# Swapping side chains on a minibinder for ribosomal protein uS9

The target is the eukaryotic small ribosomal subunit protein uS9: MATPATESVQCFGRKKTAVAVTHCKRGRGLIKVNGSPIELVKPEILRYKAFEPILLLGRHRFVGVDMRIRVRGGGKTSQIYAIRQSIAKALVAYYQKYVDEQAKKEVKDILMRYDRTLLVADPRRCEPKKFGGRGARSRFQKSYR

The starting design is a minibinder of 63 residues: EESPDEFYWNMTDEEFEEFLDFLLAQIARLDREYPDIGPEEYEEFSAWVFRRFYEIMMERRRQ

A model of the two together, with the target as the first chain:
């Protein structure tokens, strides 16, 4: 059996009120932010921050995927940080779902050693209590009926 | 019926804007109600958001 026609994952990254959504699928290495190539992302002085996952992991890991990124909210700096997080999370999720666990672990380790905020939305260490024993899923689902 | 992966990759620009509005609203609620949520619960929240929006959109198509 050949690979499925739509090998894709969806992730989002955030920083403060900024959110970046990434749809990543098997492809040819095209990465776009709000319809434009990632190489043109603004502001120019922070462009390298958006590139950090690619620079850390090497372009060879990204030539097999296409990513469509949309970002909203927050200020320009926060948007760049949201974008870099969403790219990192998307590649890790893609490797977990469609490559193998060892390759995913290697990628995750590289990102975590450099800057854990690439994969963790908020590095706060304080979690006063996990919802009294029930998962957050039921609370979130209920409030959207 | 379109699978979740197909839905998200093939979304129209209008659907994508609606998804972004949905996502921002959920994040605002999360920050207000659960400011100290841990990483594991945050991942559950993320997965729930994508699944829930897909369910809403498929239900609309049936009606």
């Amino acid at each position: 059996m050949a690979t499925p026609a739509t090998e894709s994952v969806q992730c989002f990254g955030r920083k403060k009120t900024a959110v970046a959504v990434t749809h990543c699928k098997r492809g040819r290495g095209l990465i776009k932010v709000n319809g434009s190539p990632i190489e043109l992302v603004k502001p120019e002085i922070l462009r390298y921050k958006a590139f950090e996952p690619i620079l850390l992991l090497g372009r060879h890991r990204f030539v097999g995927v296409d990513m469509r990124i949309r970002v909203r909210g927050g200020g320009k700096t926060s948007q760049i940080y949201a974008i870099r997080q969403s790219i990192a999370k998307a590649l890790v999720a893609y490797y977990q779902k469609y490559v193998d666990e060892q390759a995913k672990k290697e990628v995750k380790d590289i990102l975590m050693r450099y800057d854990r905020t690439l994969l963790v939305a908020d590095p706060r260490r304080c979690e006063p209590k996990k919802f009294g024993g029930r998962g957050a899923r039921s609370r979130f689902q209920k409030s959207y009926r | 019926e379109e699978s979740p992966d197909e839905f998200y990759w093939n979304m129209t620009d209008e659907e994508f804007e609606e998804f972004l509005d949905f996502l921002l609203a959920q994040i605002a609620r999360l920050d207000r109600e659960y400011p100290d949520i841990g990483p594991e619960e945050y991942e559950e929240f993320s997965a729930w958001v994508f699944r829930r929006f897909y369910e809403i959109m498929m239900e609309r198509r049936r009606q």

The site centers on the target's β-strands, where Phe12, Val19 and Val21 form a hydrophobic patch bordered by polar and charged residues, including Gln10, His23, Arg70 and Arg72. A target helix carrying Arg139, Phe140 and Tyr144 offers a second surface to the three-helix binder.

Every structure here is a computed model, and every binding outcome is a prediction drawn from those models, not a measurement.

## Step 1: Phe16 to Trp

Q: What happens when binder Phe16, in helix 2, becomes Trp?

A: The design ranks about the same, and Phe16 stays. Either ring rests against target Val21, His23 and Arg70, so the larger indole fits without finding new partners.

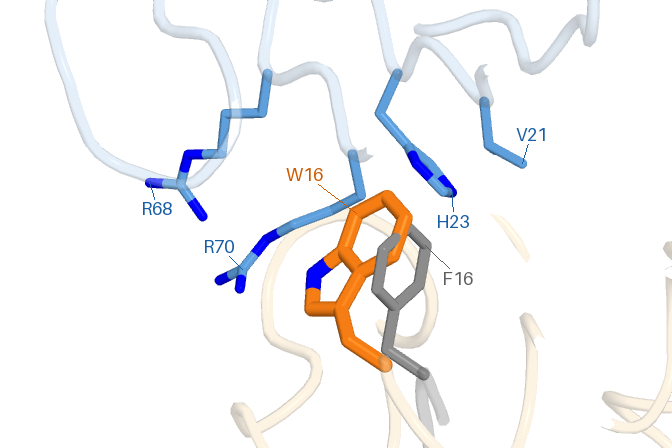
Phe16 to Trp, with the old side chain gray, the new one orange, and target Val21, His23, Arg68 and Arg70 blue. The close-ups each come from a single predicted structure, whose polar contacts are dashed; the description keeps to bonds found in a majority of the models.

## Step 2: Leu23 to Phe, Gly38 to Tyr, Glu41 to Tyr

Q: How does the binder fare with three new aromatics, Leu23 to Phe, Gly38 to Tyr and Glu41 to Tyr?

A: It ranks far lower, and the swaps are dropped. Previously, Leu23 sits on target Phe12 and Val19, loop residue Gly38 grazes target Glu127, and Glu41 meets target Phe131. The variant cannot be placed reliably. Crowding is plausible, but no single swap can be blamed.

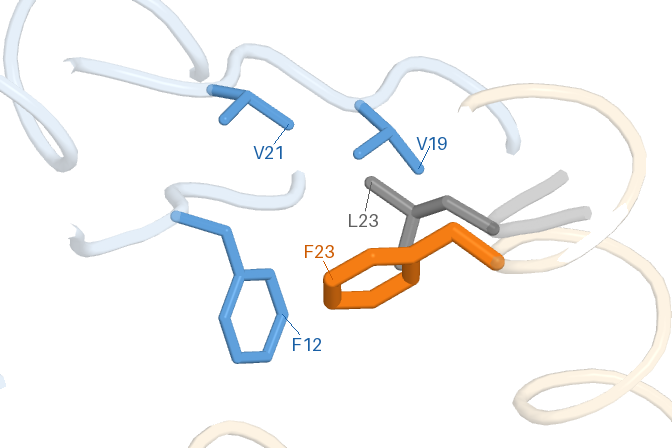
Leu23 to Phe beside target Phe12, Val19 and Val21.

## Step 3: Phe22 to Met, Asp36 to Ile

Q: What comes of pairing Phe22 to Met in binder helix 2 with Asp36 to Ile in the following loop?

A: Predicted binding is essentially unchanged, so neither is kept. Met22 gives up the ring's contact with target Tyr144, Ile36 only brushes target Arg125 and Glu127, and binder Phe50 leaves target Phe12. The Tyr144 contact looks dispensable.

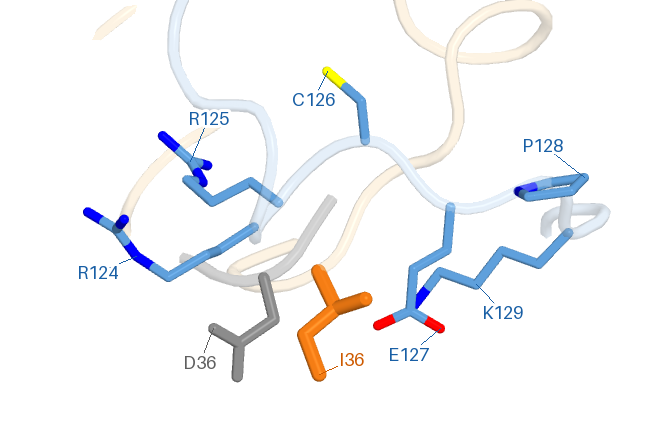
Asp36 to Ile near the target stretch from Arg124 to Lys129.

## Step 4: Trp48 to Ser

Q: Does shrinking binder Trp48 to Ser, in helix 3, matter?

A: Hardly: the ranking holds level, and Trp48 remains. The indole lies against target Arg137, Phe140, Gln141 and Tyr144, whereas serine has no lasting partner. Either that broad contact contributes little, or a new one between binder Tyr42 and target Arg125 compensates.

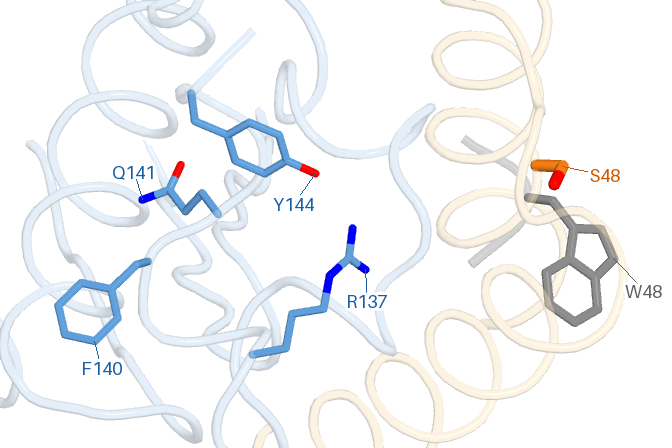
Trp48 to Ser with target Arg137, Phe140, Gln141 and Tyr144.

## Step 5: Tyr42 to Met

Q: And Tyr42 to Met, in the same binder helix?

A: This is another near tie, and it is not adopted. Tyrosine leans on target Phe12 and Ala121, while methionine just skims target Phe12 and Lys89. Binder Ile27 also loses target Arg14. The contacts don't explain why these losses cost so little.

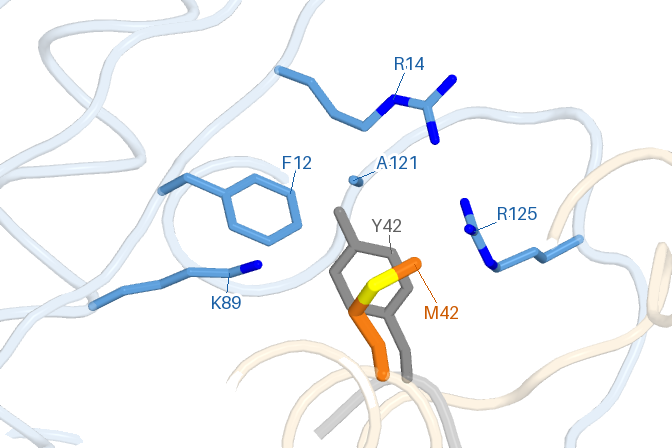
Tyr42 to Met among target Phe12, Arg14, Lys89, Ala121 and Arg125.

## Step 6: Trp9 to Gln

Q: What does Trp9 to Gln do in binder helix 1?

A: It is predicted to diminish binding, so Trp9 stays. Tryptophan lies against target His23, Lys25 and Arg68, with a backbone hydrogen bond to Arg68. With glutamine, the model finds no dependable arrangement. A flat indole can cover the long carbon stems of lysine and arginine, which a smaller amide probably cannot match.

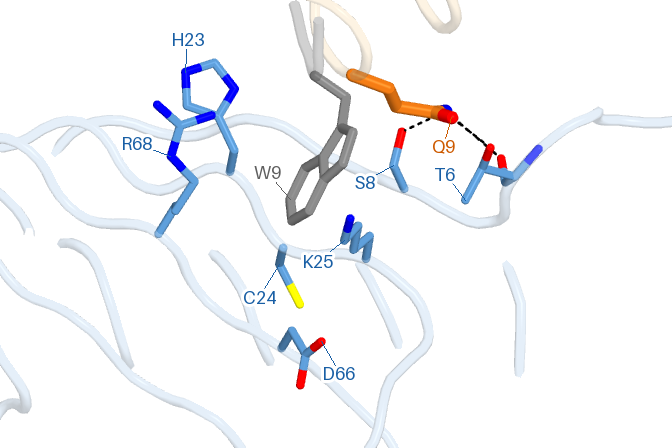
Trp9 to Gln, with target residues including His23, Lys25, Asp66 and Arg68.

## Step 7: Asp5 to Thr, Arg29 to Glu, Ser46 to Phe

Q: What if each binder helix takes one swap: Asp5 to Thr, Arg29 to Glu and Ser46 to Phe?

A: The set is predicted to destabilize the complex greatly and is discarded. Beforehand, Asp5 hydrogen-bonds to target Gln10 and pairs with target Lys97, Arg29 hydrogen-bonds to target Ser143, and Ser46 sits against target Phe12. Afterward, the binder's position is uncertain. Lost polar bonds or added bulk could each be responsible.

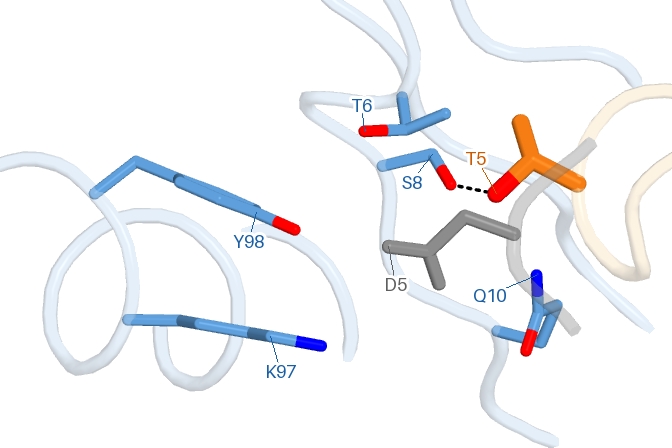
Asp5 to Thr near target Thr6, Ser8, Gln10, Lys97 and Tyr98.

## Step 8: Pro4 to Leu

Q: How does Pro4 to Leu, early in binder helix 1, compare?

A: It ranks higher and becomes the best design so far. Proline has no consistent target contact, and leucine only grazes target Gln10, so contacts explain little. Leucine favors helices and may help settle this end of the binder.

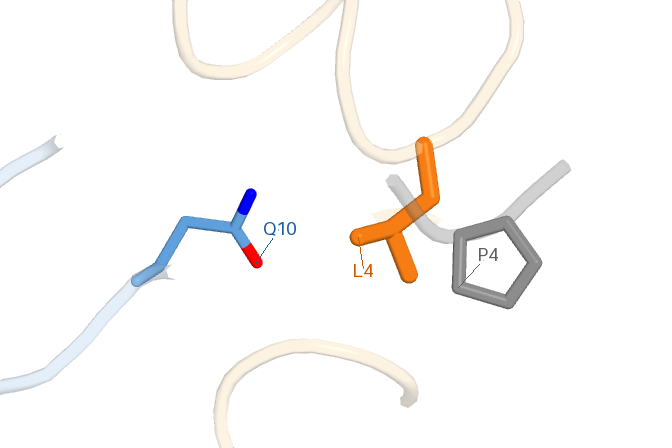
Pro4 to Leu beside target Gln10.

## Step 9: Leu23 to Ile, Tyr34 to Arg, Glu41 to Lys

Q: With Leu4 in place, what follows from binder swaps Leu23 to Ile, Tyr34 to Arg and Glu41 to Lys?

A: The variant is inferior by the score and is set aside. Ile23 keeps target Phe12 and adds Val19, but Arg34 loses tyrosine's hold on target Arg139 and Phe140, and Lys41 loses a faint touch on target Arg137. The binder shifts, shedding further contacts with target Phe140 and Ser143. Added positive charge may suit this arginine-rich region poorly.

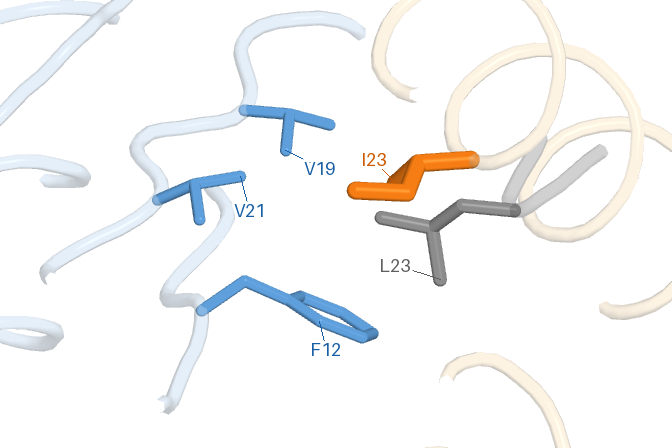
Leu23 to Ile against target Phe12, Val19 and Val21.

## Step 10: Phe50 to Thr

Q: What is the effect of Phe50 to Thr in binder helix 3?

A: The swap is predicted to boost binding and is carried forward. Phenylalanine covers target Gln10, Cys11, Phe12 and Val21, while threonine keeps only Gln10 and hydrogen-bonds to it. As the binder shifts, its Asp5 trades a hydrogen bond to target Gln10 for one to His23, and its Tyr8 moves a backbone bond from target His23 to Arg70. Binder Trp9 gains target Asp66, and binder Arg29 loses target Ser143. The benefit may come from this overall reseating.

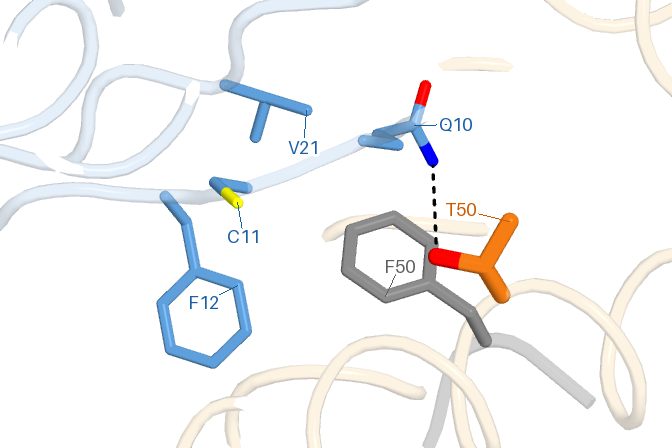
Phe50 to Thr with target Gln10, Cys11, Phe12 and Val21.

## Step 11: Trp9 to Glu, Phe16 to Trp

Q: How do binder swaps Trp9 to Glu and Phe16 to Trp fare together?

A: They rank far lower and are rejected. Trp9 had spanned target His23, Lys25 and Asp66 through Arg68, and Phe16 had met target Val21, Arg70 and Arg72. The variant has no trustworthy placement. Since Trp16 alone is neutral in step 1, losing Trp9 is the likelier cause, perhaps worsened by putting an acid near target Asp66.

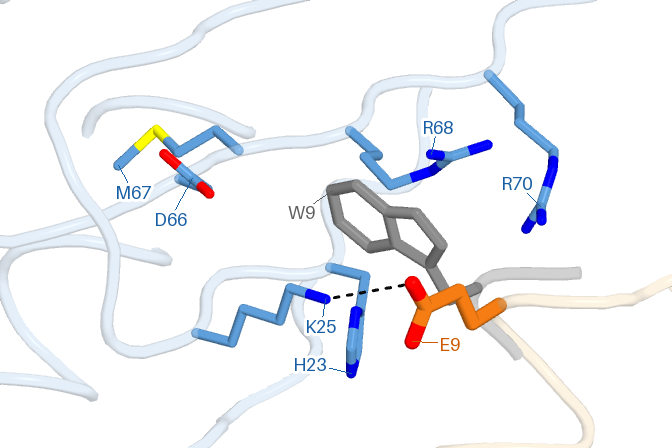
Trp9 to Glu among target His23, Lys25, Asp66, Met67, Arg68 and Arg70.

## Step 12: Trp9 to Gln, Thr50 to Asn

Q: What about two amides in the binder, Trp9 to Gln and Thr50 to Asn?

A: The pair is predicted to diminish binding sharply, and neither is kept. It removes both the indole lying across the target's strands and the hydroxyl at target Gln10, leaving the binding geometry unresolved. This agrees with step 6, though Asn50 may share the blame.

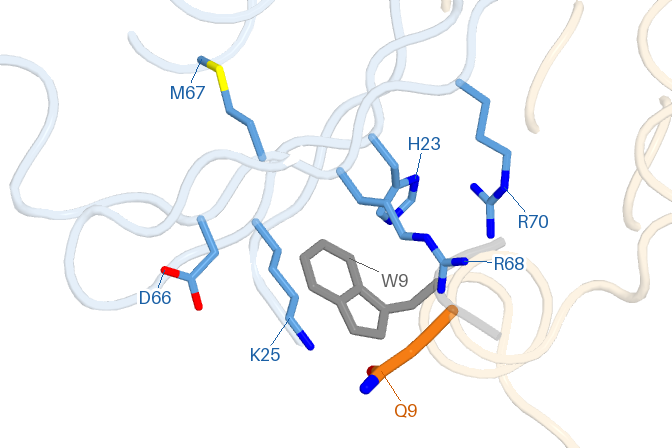
Trp9 to Gln, overlaid on the earlier design's pose, with target His23, Lys25, Asp66, Met67, Arg68 and Arg70.

## Step 13: Leu20 to Phe, Gly38 to Ser, Thr50 to Phe

Q: Where does the binder land with Leu20 to Phe, Gly38 to Ser and the reversal Thr50 to Phe?

A: The trio is predicted to stabilize the complex and becomes the best design so far. In helix 2, Phe20 keeps leucine's target partners, Val19 and Arg72, and adds Val21. Ser38 has no lasting contact, while Phe50 again covers target Gln10 through Phe12 and Val21.

The binder shifts, giving up some contacts of the Thr50 design. Its Asp5 regains target Gln10 and Lys97, and its Asp13 pairs with target Arg70. Fuller coverage of the hydrophobic patch may help, but no swap is tested alone.

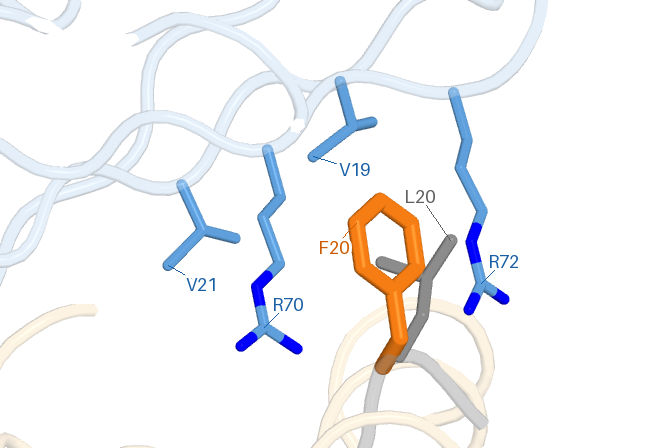
Leu20 to Phe against target Val19, Val21, Arg70 and Arg72.

## Step 14: Tyr34 to Glu, Ile37 to Trp

Q: How does the binder's loop take Tyr34 to Glu and Ile37 to Trp?

A: The result is far inferior by the score, so the loop stays as it was. Glu34 loses tyrosine's contact with target Arg139, and position 37 has no regular partner either way. Binder Trp9 and Phe16 also lose target Asp66 and His23, respectively. Together with step 9, this suggests a ring suits position 34 better than either charge, although both steps include other swaps.

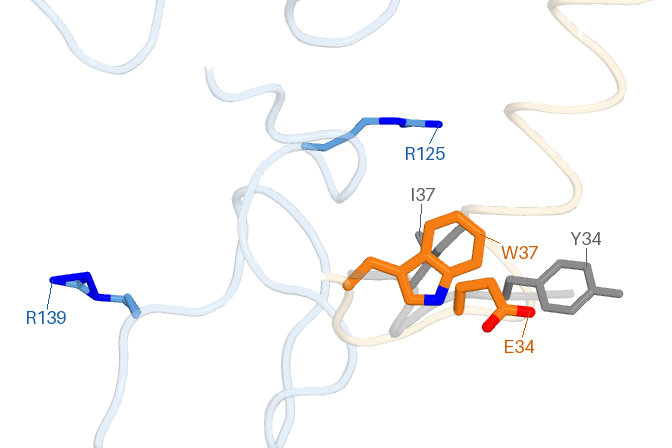
Tyr34 to Glu and Ile37 to Trp near target Arg125 and Arg139.

## Step 15: Asp5 to Met

Q: What does the single swap Asp5 to Met do in binder helix 1?

A: It is predicted to destabilize the complex severely, and Asp5 is retained. Aspartate touches target Thr6, hydrogen-bonds with target Ser8, Gln10 and Tyr98, and forms a salt bridge with target Lys97. Methionine merely rests on Ser8. The likely cost is this polar network, which a neutral, greasy side chain cannot sustain.

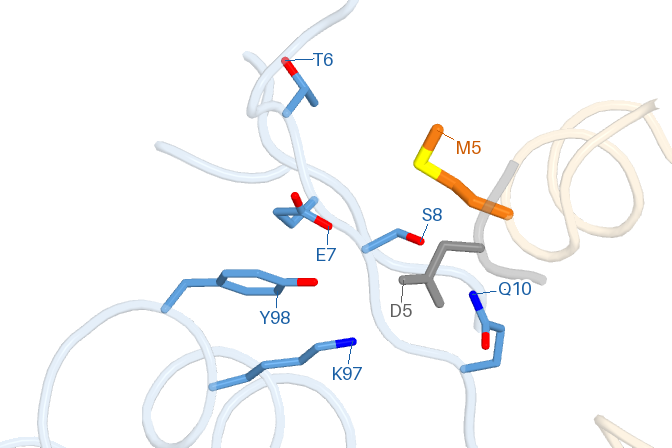
Asp5 to Met with target Thr6, Glu7, Ser8, Gln10, Lys97 and Tyr98.

## Step 16: Phe16 to Trp, Leu30 to Val

Q: What happens when Phe16 to Trp joins Leu30 to Val in binder helix 2?

A: The design is superior by the score, and both swaps are kept. Trp16 meets the same target residues as phenylalanine (Val21, His23 and Arg70), and position 30 has no stable contact before or after. Binder Asp5 gains a hydrogen bond to target Ser8, and binder Tyr8 a backbone one to target His23, while binder Phe20 loses target Val19. Since Trp16 is neutral in step 1, the gain may depend on Val30 or on swaps adopted in between.

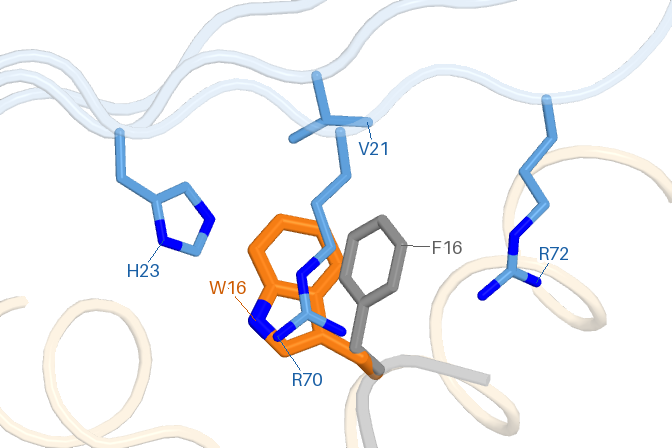
Phe16 to Trp beside target Val21, His23, Arg70 and Arg72.

## Step 17: Leu4 to Asn

Q: Does changing binder Leu4 to Asn alter the picture?

A: The ranking barely moves, so Leu4 stays. Asparagine turns a glancing contact with target Gln10 into a hydrogen bond, and binder Trp48 picks up target Ala136. A bond at the interface's edge competes with water and may bring little net benefit.

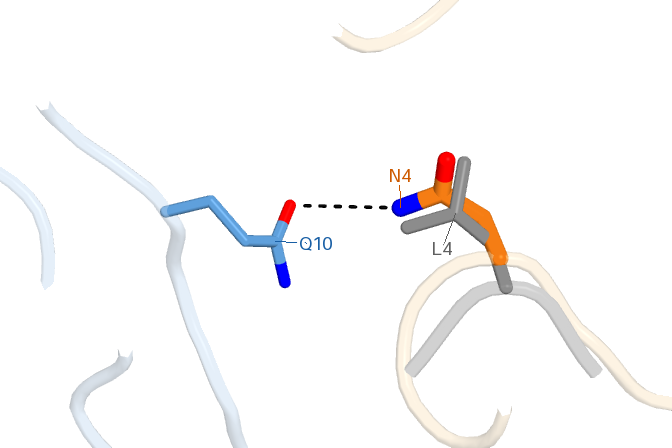
Leu4 to Asn next to target Gln10.

## Step 18: Tyr8 to Leu, Asp36 to Ser

Q: What results from Tyr8 to Leu in binder helix 1, with Asp36 to Ser in the loop?

A: The variant ranks lower and is not kept. Leu8 still touches target Gln10 and His23 but lacks the backbone hydrogen bond to His23. Position 36 exchanges faint contacts with target Arg125 and Lys129 for one with Cys126. Binder Asp5 loses its salt bridge to target Lys97, and binder Pro35 its backbone bond to target Arg125. Either swap could be loosening its neighbors.

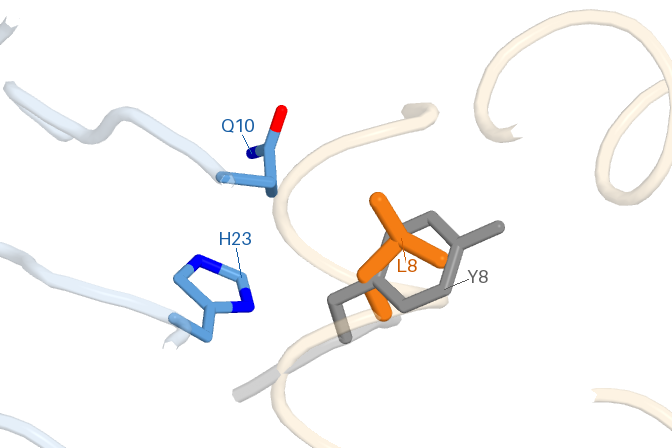
Tyr8 to Leu against target Gln10 and His23.

## The final design

The best design overall comes from step 16: EESLDEFYWNMTDEEWEEFFDFLLAQIARVDREYPDISPEEYEEFSAWVFRRFYEIMMERRRQ

It carries Pro4 to Leu, Phe16 to Trp, Leu20 to Phe, Leu30 to Val and Gly38 to Ser. It ranks far higher than the start, and its interface is predicted with confidence.

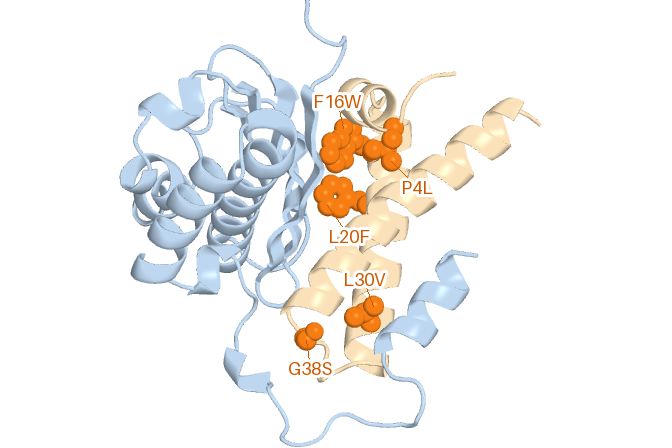
The final complex, with the target pale blue, the binder pale orange, and side chains that differ from the start as orange spheres.

## What this target wants from a binder

The predictions favor two anchors in binder helix 1, each supported by a single swap. One is an aspartate at position 5, bonding to target Ser8, Gln10 and Lys97. The other is a tryptophan at position 9, lying across target His23, Lys25, Asp66 and Arg68. Tyrosines at binder positions 8 and 34 also appear useful, though that evidence comes from combined swaps.

In the favored model, binder Trp16, Phe19, Phe20, Leu23, Leu24, Ile27, Phe45 and Phe50 cover the hydrophobic patch of target Phe12, Val19 and Val21. Position 50 also accepts threonine in a shifted pose. Around the patch, binder Asp13, Glu17, Asp31 and Glu43 pair with target Arg70, Arg72, Arg14 and Lys89, respectively. Binder positions 22, 42 and 48 tolerate losing their rings.

The predictions argue against a hydrophobic residue in place of binder Asp5 or a smaller polar one in place of Trp9. More tentatively, they disfavor a charge at binder position 34 and added aromatic bulk at positions 23 and 46, next to target Phe12.